# Minibinder replacements against a putative viral CMP/dCMP deaminase

The target is a putative zinc-binding CMP/dCMP deaminase from a viral metagenome, possibly one domain of it.

Target sequence: MEEHTSQHTKDIHYMKVAKLFMDRSKCLSRKIGAVLVKDDSVIGTGYNGPPRGVPHCDRRDCAGDYTDYFVSSVCPRQRMGFKSGEGTQFCAAVHAERNCLMQAAKLSISTLGATLYAYCPIPCPDCAKELINSGVKRIVCLPGAEYYEVGLHSIDLFKFAGITVDIITVKEINEKDTY

Starting binder: QKRRFSFREAQELFFDQIAEFLSEPDDDEDEEENIEFVDELEKQMLPLVDDEEEKEELKRMFDELKEFLRRR

This is the structural model for those sequences.
């Protein structure tokens, strides 16, 4: 019984699961995957993508209208000239973190006390607000700068809410000797 | 509406979520790609379960999911 898997080892496995979902994303800009865990059970999974029934972005023209044929392999925001983090109001994708929360809600599973594993740097401020109010208490994510340099920062929101943020590097995830 | 998660109940919800996820009509992954996804998912999740009886139950649920995915 004392041979239970360590939390660090569990975190690595859950981050690998999040990466599996990331690899299913069809986002033309940045792929993100996430899993939501409570009481050693996965209660939500997701990757960033359009809502159910909405076509993927390779079917969007420069005006943002949808077509029934392939248009481009380049993100519509990038084709409009927006840099990373700009023009997000033109993006139809639901964030991986939010999809995890919505999946739990759809199945009537409480998210109180859960841990979110995200295969990306710290969640954006909008997701952070939702994660906080859903009762998530721990975030595990990759290192990296926050998506927005100006405005509200997720790390401050999590700190005020008393939410733990733990960083696991890609090197740790991929190497047997990292601990 | 009070919920108590047993191991079985938690796993049933998880597998229902995965089955729904892999059955989305806009997903262009083929059967082989879906099976590979499930195989890798199993590889990562089995070590998370310490109890051998629960681990065997989880293996059976993964087998059932793959059987479901192979049906026409």
């Amino acid at each position: 019984m004392e041979e239970h898997t360590s939390q660090h080892t569990k975190d690595i496995h859950y981050m690998k699961v999040a990466k599996l979902f990331m690899d299913r994303s069809k986002c033309l800009s940045r792929k993100i995957g996430a899993v939501l865990v409570k009481d050693d059970s996965v209660i939500g999974t997701g990757y960033n993508g359009p809502p159910r029934g909405v076509p993927h972005c390779d079917r969007r023209d420069c005006a943002g209208d949808y077509t029934d044929y392939f248009v481009s392999s380049v993100c519509p925001r990038q084709r409009m000239g927006f840099k990373s983090g700009e023009g997000t109001q033109f993006c139809a994708a639901v964030h991986a973190e939010r999809n995890c929360l919505m999946q739990a809600a759809k199945l009537s599973i409480s998210t109180l006390g859960a841990t979110l594993y995200a295969y990306c740097p710290i969640p954006c401020p909008d997701c952070a607000k939702e994660l906080i109010n859903s009762g998530v208490k721990r975030i595990v994510c990759l290192p990296g700068a926050e998506y927005y340099e100006v405005g509200l920062h997720s790390i401050d929101l999590f700190k005020f809410a008393g939410i733990t943020v733990d960083i696991i590097t890609v090197k740790e995830i991929n190497e047997k000797d990292t601990y | 509406q009070k919920r108590r998660f047993s191991f079985r109940e938690a796993q049933e919800l998880f597998f229902d979520q995965i089955a729904e996820f892999l059955s989305e009509p806009d997903d262009d992954e083929d059967e082989e790609e879906n099976i590979e996804f499930v195989d890798e998912l199993e590889k990562q999740m089995l070590p998370l379960v310490d109890d051998e009886e629960e681990k065997e139950e989880l293996k059976r649920m993964f087998d059932e999911l793959k059987e479901f995915l192979r049906r026409r």

All structures and binding effects here were predicted by computer, not measured.

## Helix 2 and the binder's N-terminus

The first mutant combined D27->Y, E33->I and F37->E, and was strongly disfavored by the calculation. No reliable pose emerged. In the template (the best binder so far), loop residue D27 formed a salt bridge with target R24, E33 grazed it, and F37 on helix 2 lay against target L20, F21 and R24. Putting a charge on that largely hydrophobic patch was a plausible cause, though not tested alone.

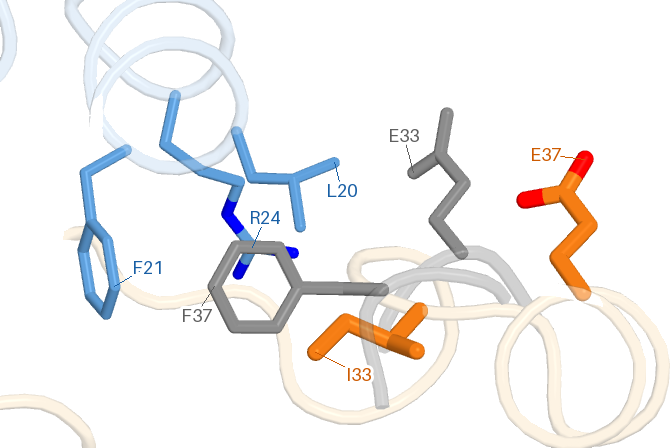
F37->E and E33->I overlaid on the template's pose near target L20, F21 and R24, with old side chains gray, new ones orange and target residues blue. Here and below, any dashes link polar atoms that lie close in one sampled model; the description keeps to bonds found in a majority of the models.

With R3->E, F5->I and N34->H, the modelled interface held level, and the template stayed. Near the N-terminus, E3 lost a marginal contact, while I5 covered target I109 as phenylalanine had. H34 gave up helix 2's hydrogen bond to target R24, which appeared dispensable here.

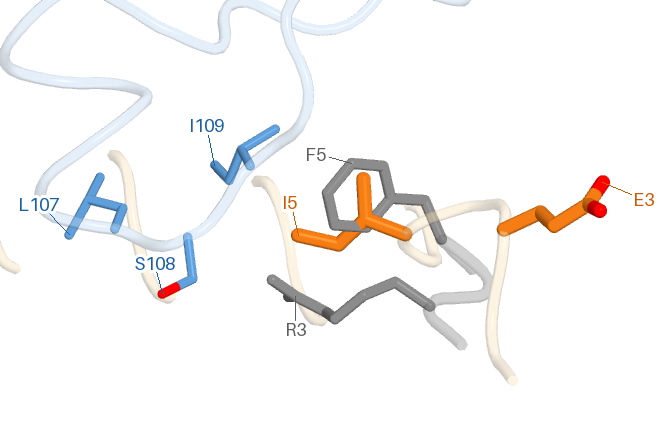
F5->I and R3->E near target L107, S108 and I109.

## Helix 1 and the following loop

A10->Y in helix 1 made binding much less likely, by the model. Where alanine had just brushed target S41, tyrosine pressed against it and hydrogen-bonded to target H13. The binder shifted, however, losing salt bridges to target R24 and K26. The rigid ring may not have fitted the original pose.

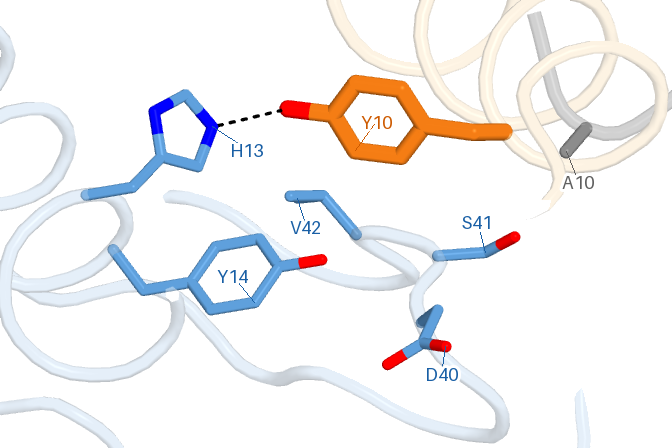
A10->Y near target H13 and S41, with the old binder overlaid on the new pose.

The calculation was indifferent to E24->Q, which was not kept. This loop residue exchanged its salt bridge with target R52 for simple packing, suggesting that the charge was unnecessary.

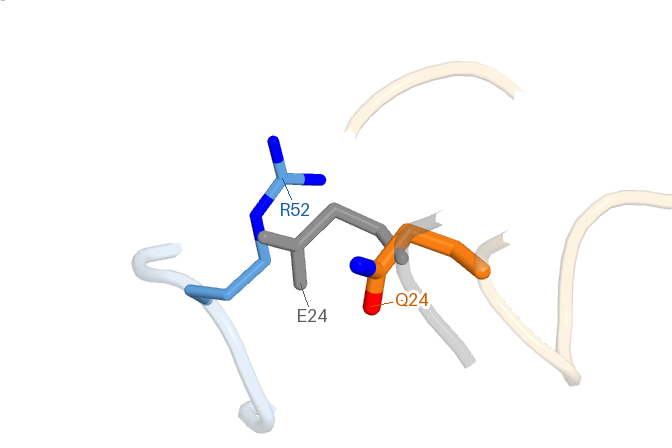
E24->Q beside target R52.

E24->N improved the modelled interface and became the template. Asparagine also rested against target R52 without a salt bridge, and binder D27 lost its pairing with target R24. Since glutamine had not helped, the shorter side chain may have suited the loop, but the contacts did not explain the gain.

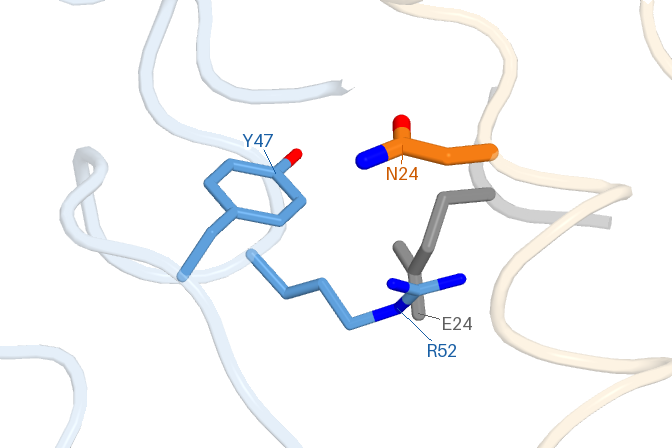
E24->N near target Y47 and R52.

Combining Q17->M, N24->E and N34->D left predicted binding about the same, so the template stood. On helix 1, M17 traded glutamine's hydrogen bond to target Q103 for wider packing that reached target V42, I43 and G44. E24 hydrogen-bonded to target Y47, and D34 formed a salt bridge with target R24. Undoing the helpful N24 may have masked a gain elsewhere.

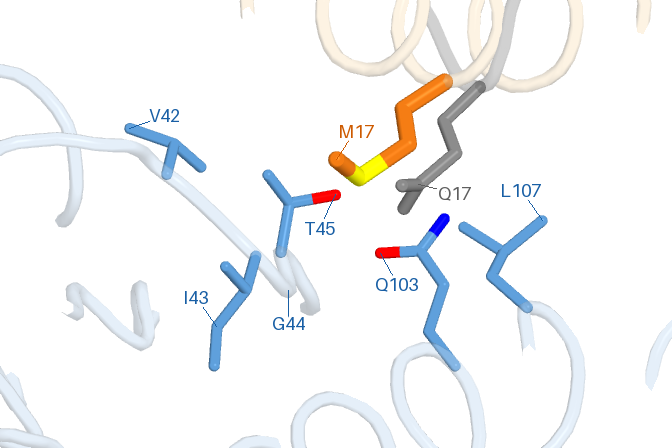
Q17->M among target V42, I43, G44, Q103 and L107.

The modelled interface deteriorated with F21->T, Q44->L and D50->S. On helix 1, the smaller T21 kept contact with target Y47 but let go of target F21 and R24. On helix 2, L44 could not make glutamine's side-chain hydrogen bond to target H13, and S50 in the next loop lost those to target H4 and T5. The pose moved, and no single replacement could be blamed.

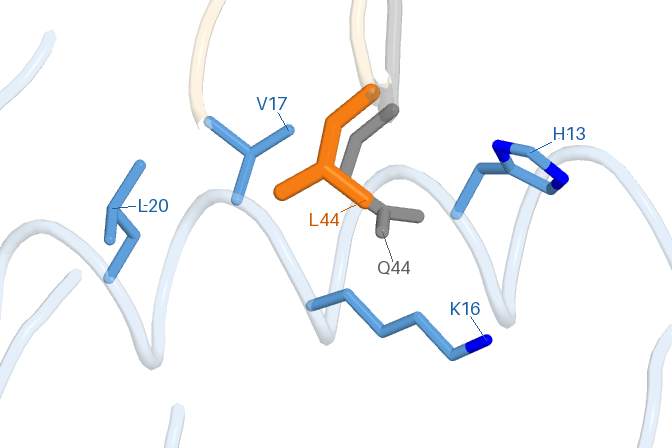
Q44->L near target H13, K16 and V17.

P25->N was heavily disfavored by the calculation. The proline had made no consistent target contact, asparagine only skimmed target R24, and binder E29 stopped packing against that arginine. Such small changes hardly explained the loss. Proline restricts the backbone, so it may have held the loop in shape.

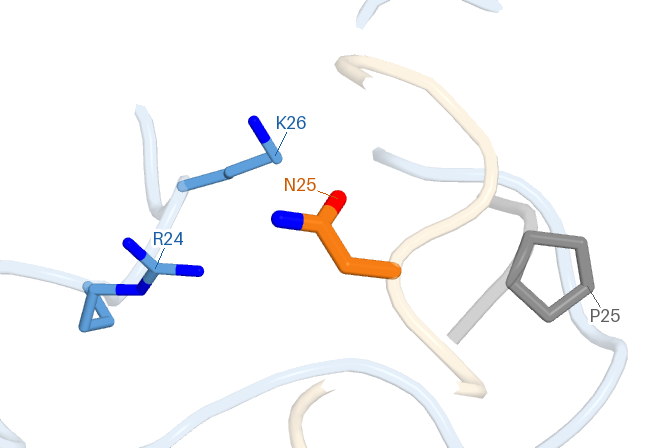
P25->N near target R24 and K26, with the old binder overlaid on the new pose.

The helix 1 mutant carrying A10->R, Q17->M and F21->T was more likely to bind, by the model, and became the template. R10, more flexible than the earlier tyrosine, lay along target S41 and hydrogen-bonded to the backbone of target D39. M17 spread over target V42 through T45 while still touching Q103 and L107. T21 retained target F21 and R24 but released Y47, and binder S23 and P25 engaged target R52. M17 and T21 had each appeared before in mutants that brought no gain, so the credit belonged to the combination.

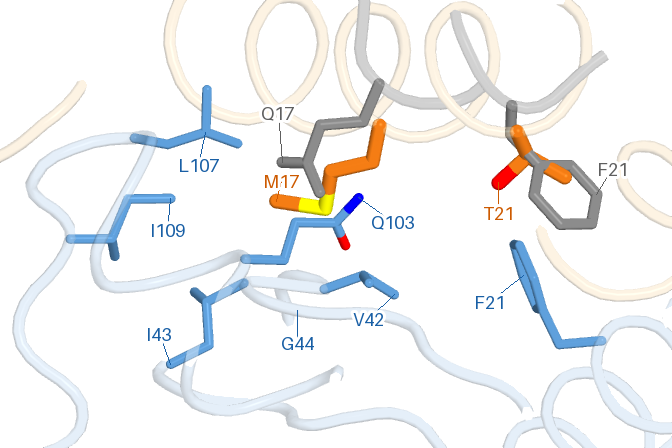
Q17->M and F21->T near target F21, V42, I43, Q103 and L107.

## Helix 2 and the central loop

R4->M, D28->S and F37->G together caused a sharp deterioration of the modelled interface. Position 4 remained peripheral, but S28 lost the salt bridge to target K26. Glycine, which also tends to destabilize helices, left the patch at target L20, F21 and R24 nearly uncovered, and the pose shifted. Losing the ring probably mattered, although it was not isolated.

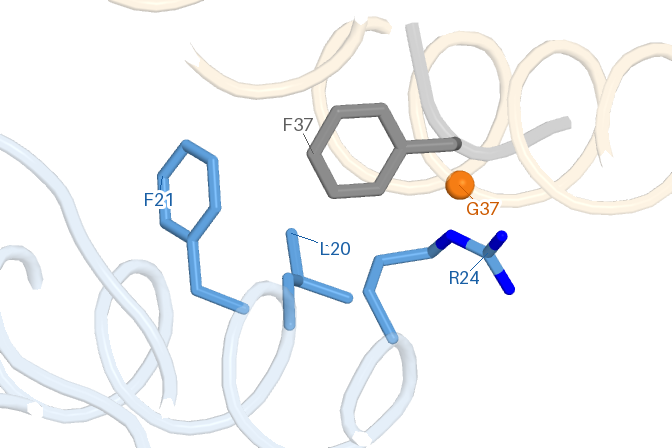
F37->G opposite target L20, F21 and R24.

Q44->E made no appreciable difference to the prediction and was dropped. Like glutamine, the similarly shaped glutamate hydrogen-bonded to target H13 and lay against K16 and V17.

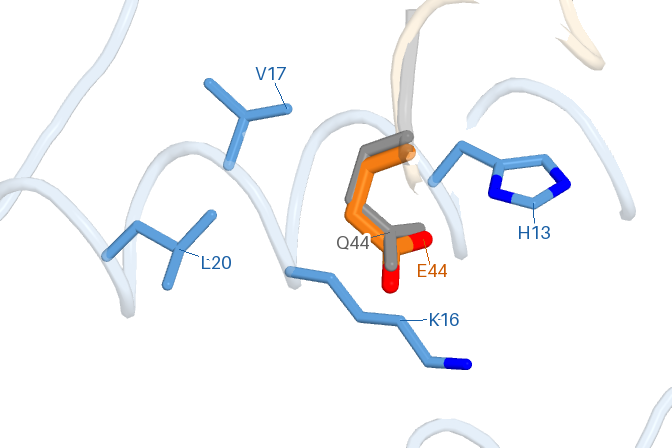
Q44->E near target H13, K16 and V17.

By the model, L22->F at the end of helix 1 made binding less likely. The ring settled against target R24, which leucine had scarcely reached, but binder M17, T21 and P25 lost contacts with target T45, F21 and R52, respectively. The added bulk may have displaced its neighbors.

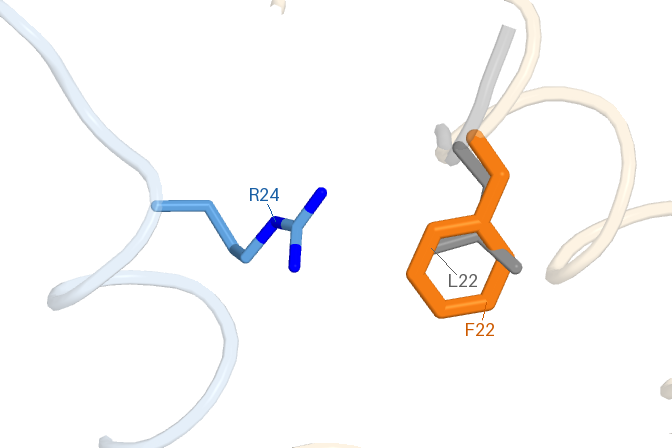
L22->F beside target R24.

## The loops and the helix ends

D50->Q left the modelled interface essentially unchanged and was not adopted. Glutamine preserved the hydrogen bond to target T5, which evidently needed no charge.

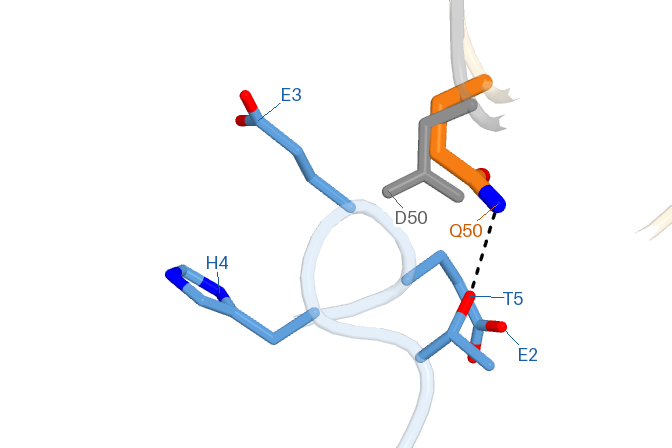
D50->Q near target H4 and T5.

The calculation disfavored L13->I, D27->H and F37->L together. On helix 1, I13 added target I43 to its contact with I109. H27 swapped a hydrogen bond to target H56 for one to Y47, and also touched R24 and K26. L37, however, kept only target R24, abandoning L20 and F21, while binder M17 lost target V42 and T45. The new contacts apparently could not offset thinner hydrophobic packing.

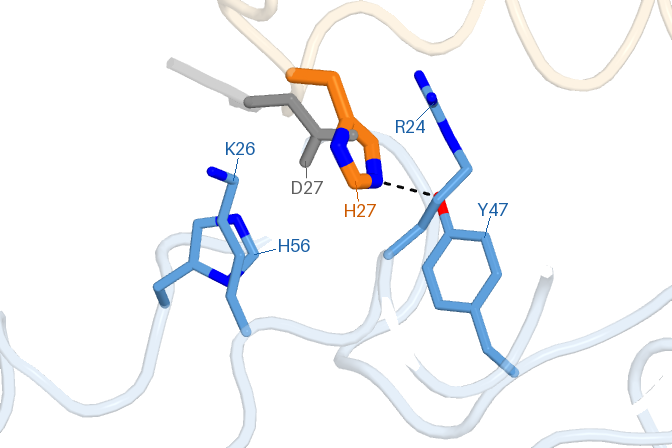
D27->H among target R24, K26, Y47 and H56.

D26->E was neither favored nor disfavored by the calculation, and the template remained. The longer side chain lost a hydrogen bond to the backbone of target G53 but lay along G53 through H56, seemingly an even trade.

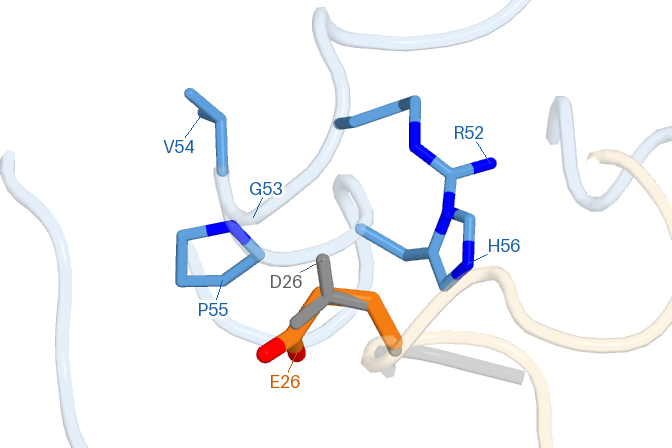
D26->E along target G53, V54, P55 and H56.

Predicted binding also held steady with D50->A, which was not kept. Alanine lost the hydrogen bond to target T5, suggesting that this bond contributed little.

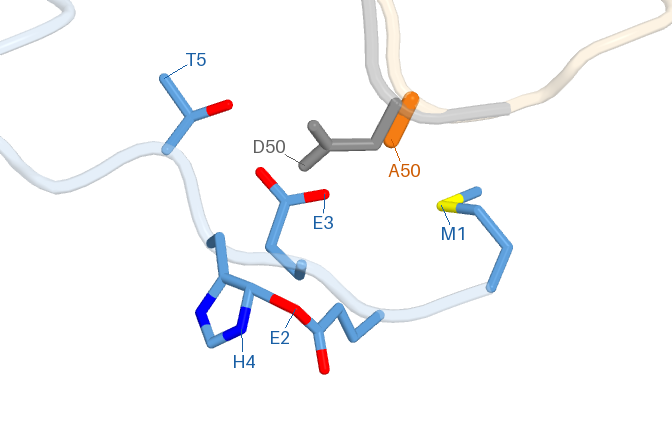
D50->A near target H4 and T5.

With L22->E, N24->I and Q44->H, the modelled interface deteriorated badly. Positions 22 and 24 made only glancing contacts before and after. H44 kept the hydrogen bond to target H13 but lost V17. Binder T21 also came away from target F21 and R24, and binder S23 lost its backbone hydrogen bond to target R52. The end of helix 1 may have been disturbed, though no replacement was isolated.

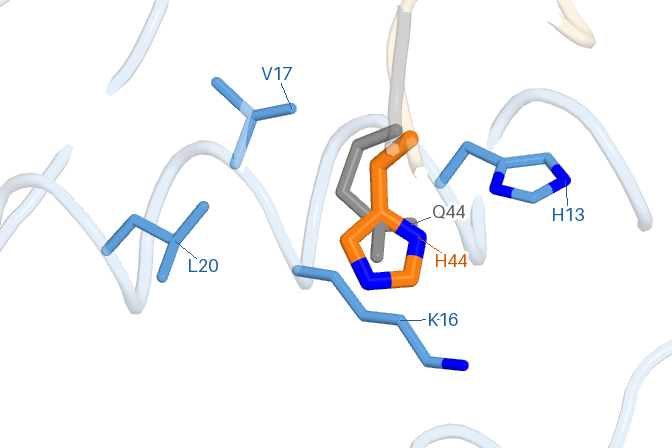
Q44->H near target H13, K16 and V17.

## What this target wants from a binder

The best design carried A10->R, Q17->M, F21->T and E24->N. It was strongly favored over the start by the calculation, with a confidently predicted interface.

Final binder: QKRRFSFRERQELFFDMIAETLSNPDDDEDEEENIEFVDELEKQMLPLVDDEEEKEELKRMFDELKEFLRRR

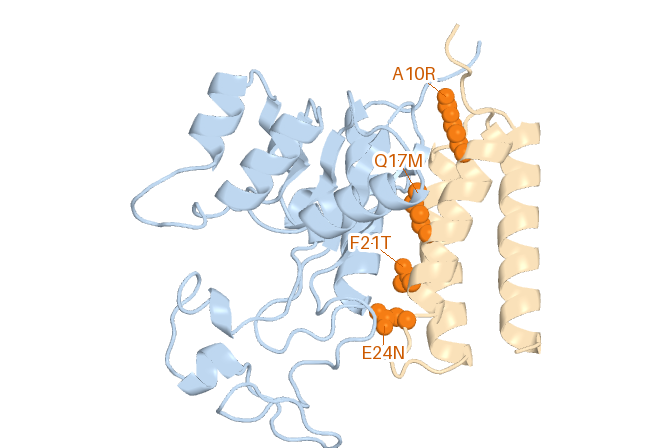
The final complex, with the target pale blue, the binder pale orange and side chains changed from the start as orange spheres.

On binder helix 1, the predictions favored R10, M17 and T21 as a set: a flexible hydrogen-bond donor reaching target D39, a long nonpolar side chain between the target's V42–T45 strand and L107, and a small residue beside target F21. Binder L13 and F14 supplied further hydrophobic packing, and E20 paired with target K106.

In the central loop, they favored a short amide at 24 and proline at 25. The binder's acidic D28 and E29 complemented target K26 and R24, though neither was tested alone.

On helix 2, they favored keeping aromatic F37, which covered target L20 and F21 alongside binder L41. Every mutant that replaced it fared worse, always with other replacements present. Position 44 accepted glutamine or glutamate against target H13, while position 50 was permissive.

The predictions argued against the aromatic rings tried at 10 and 22 and against giving up P25. Extra contacts at one position were no sure gain, especially when established packing was lost elsewhere.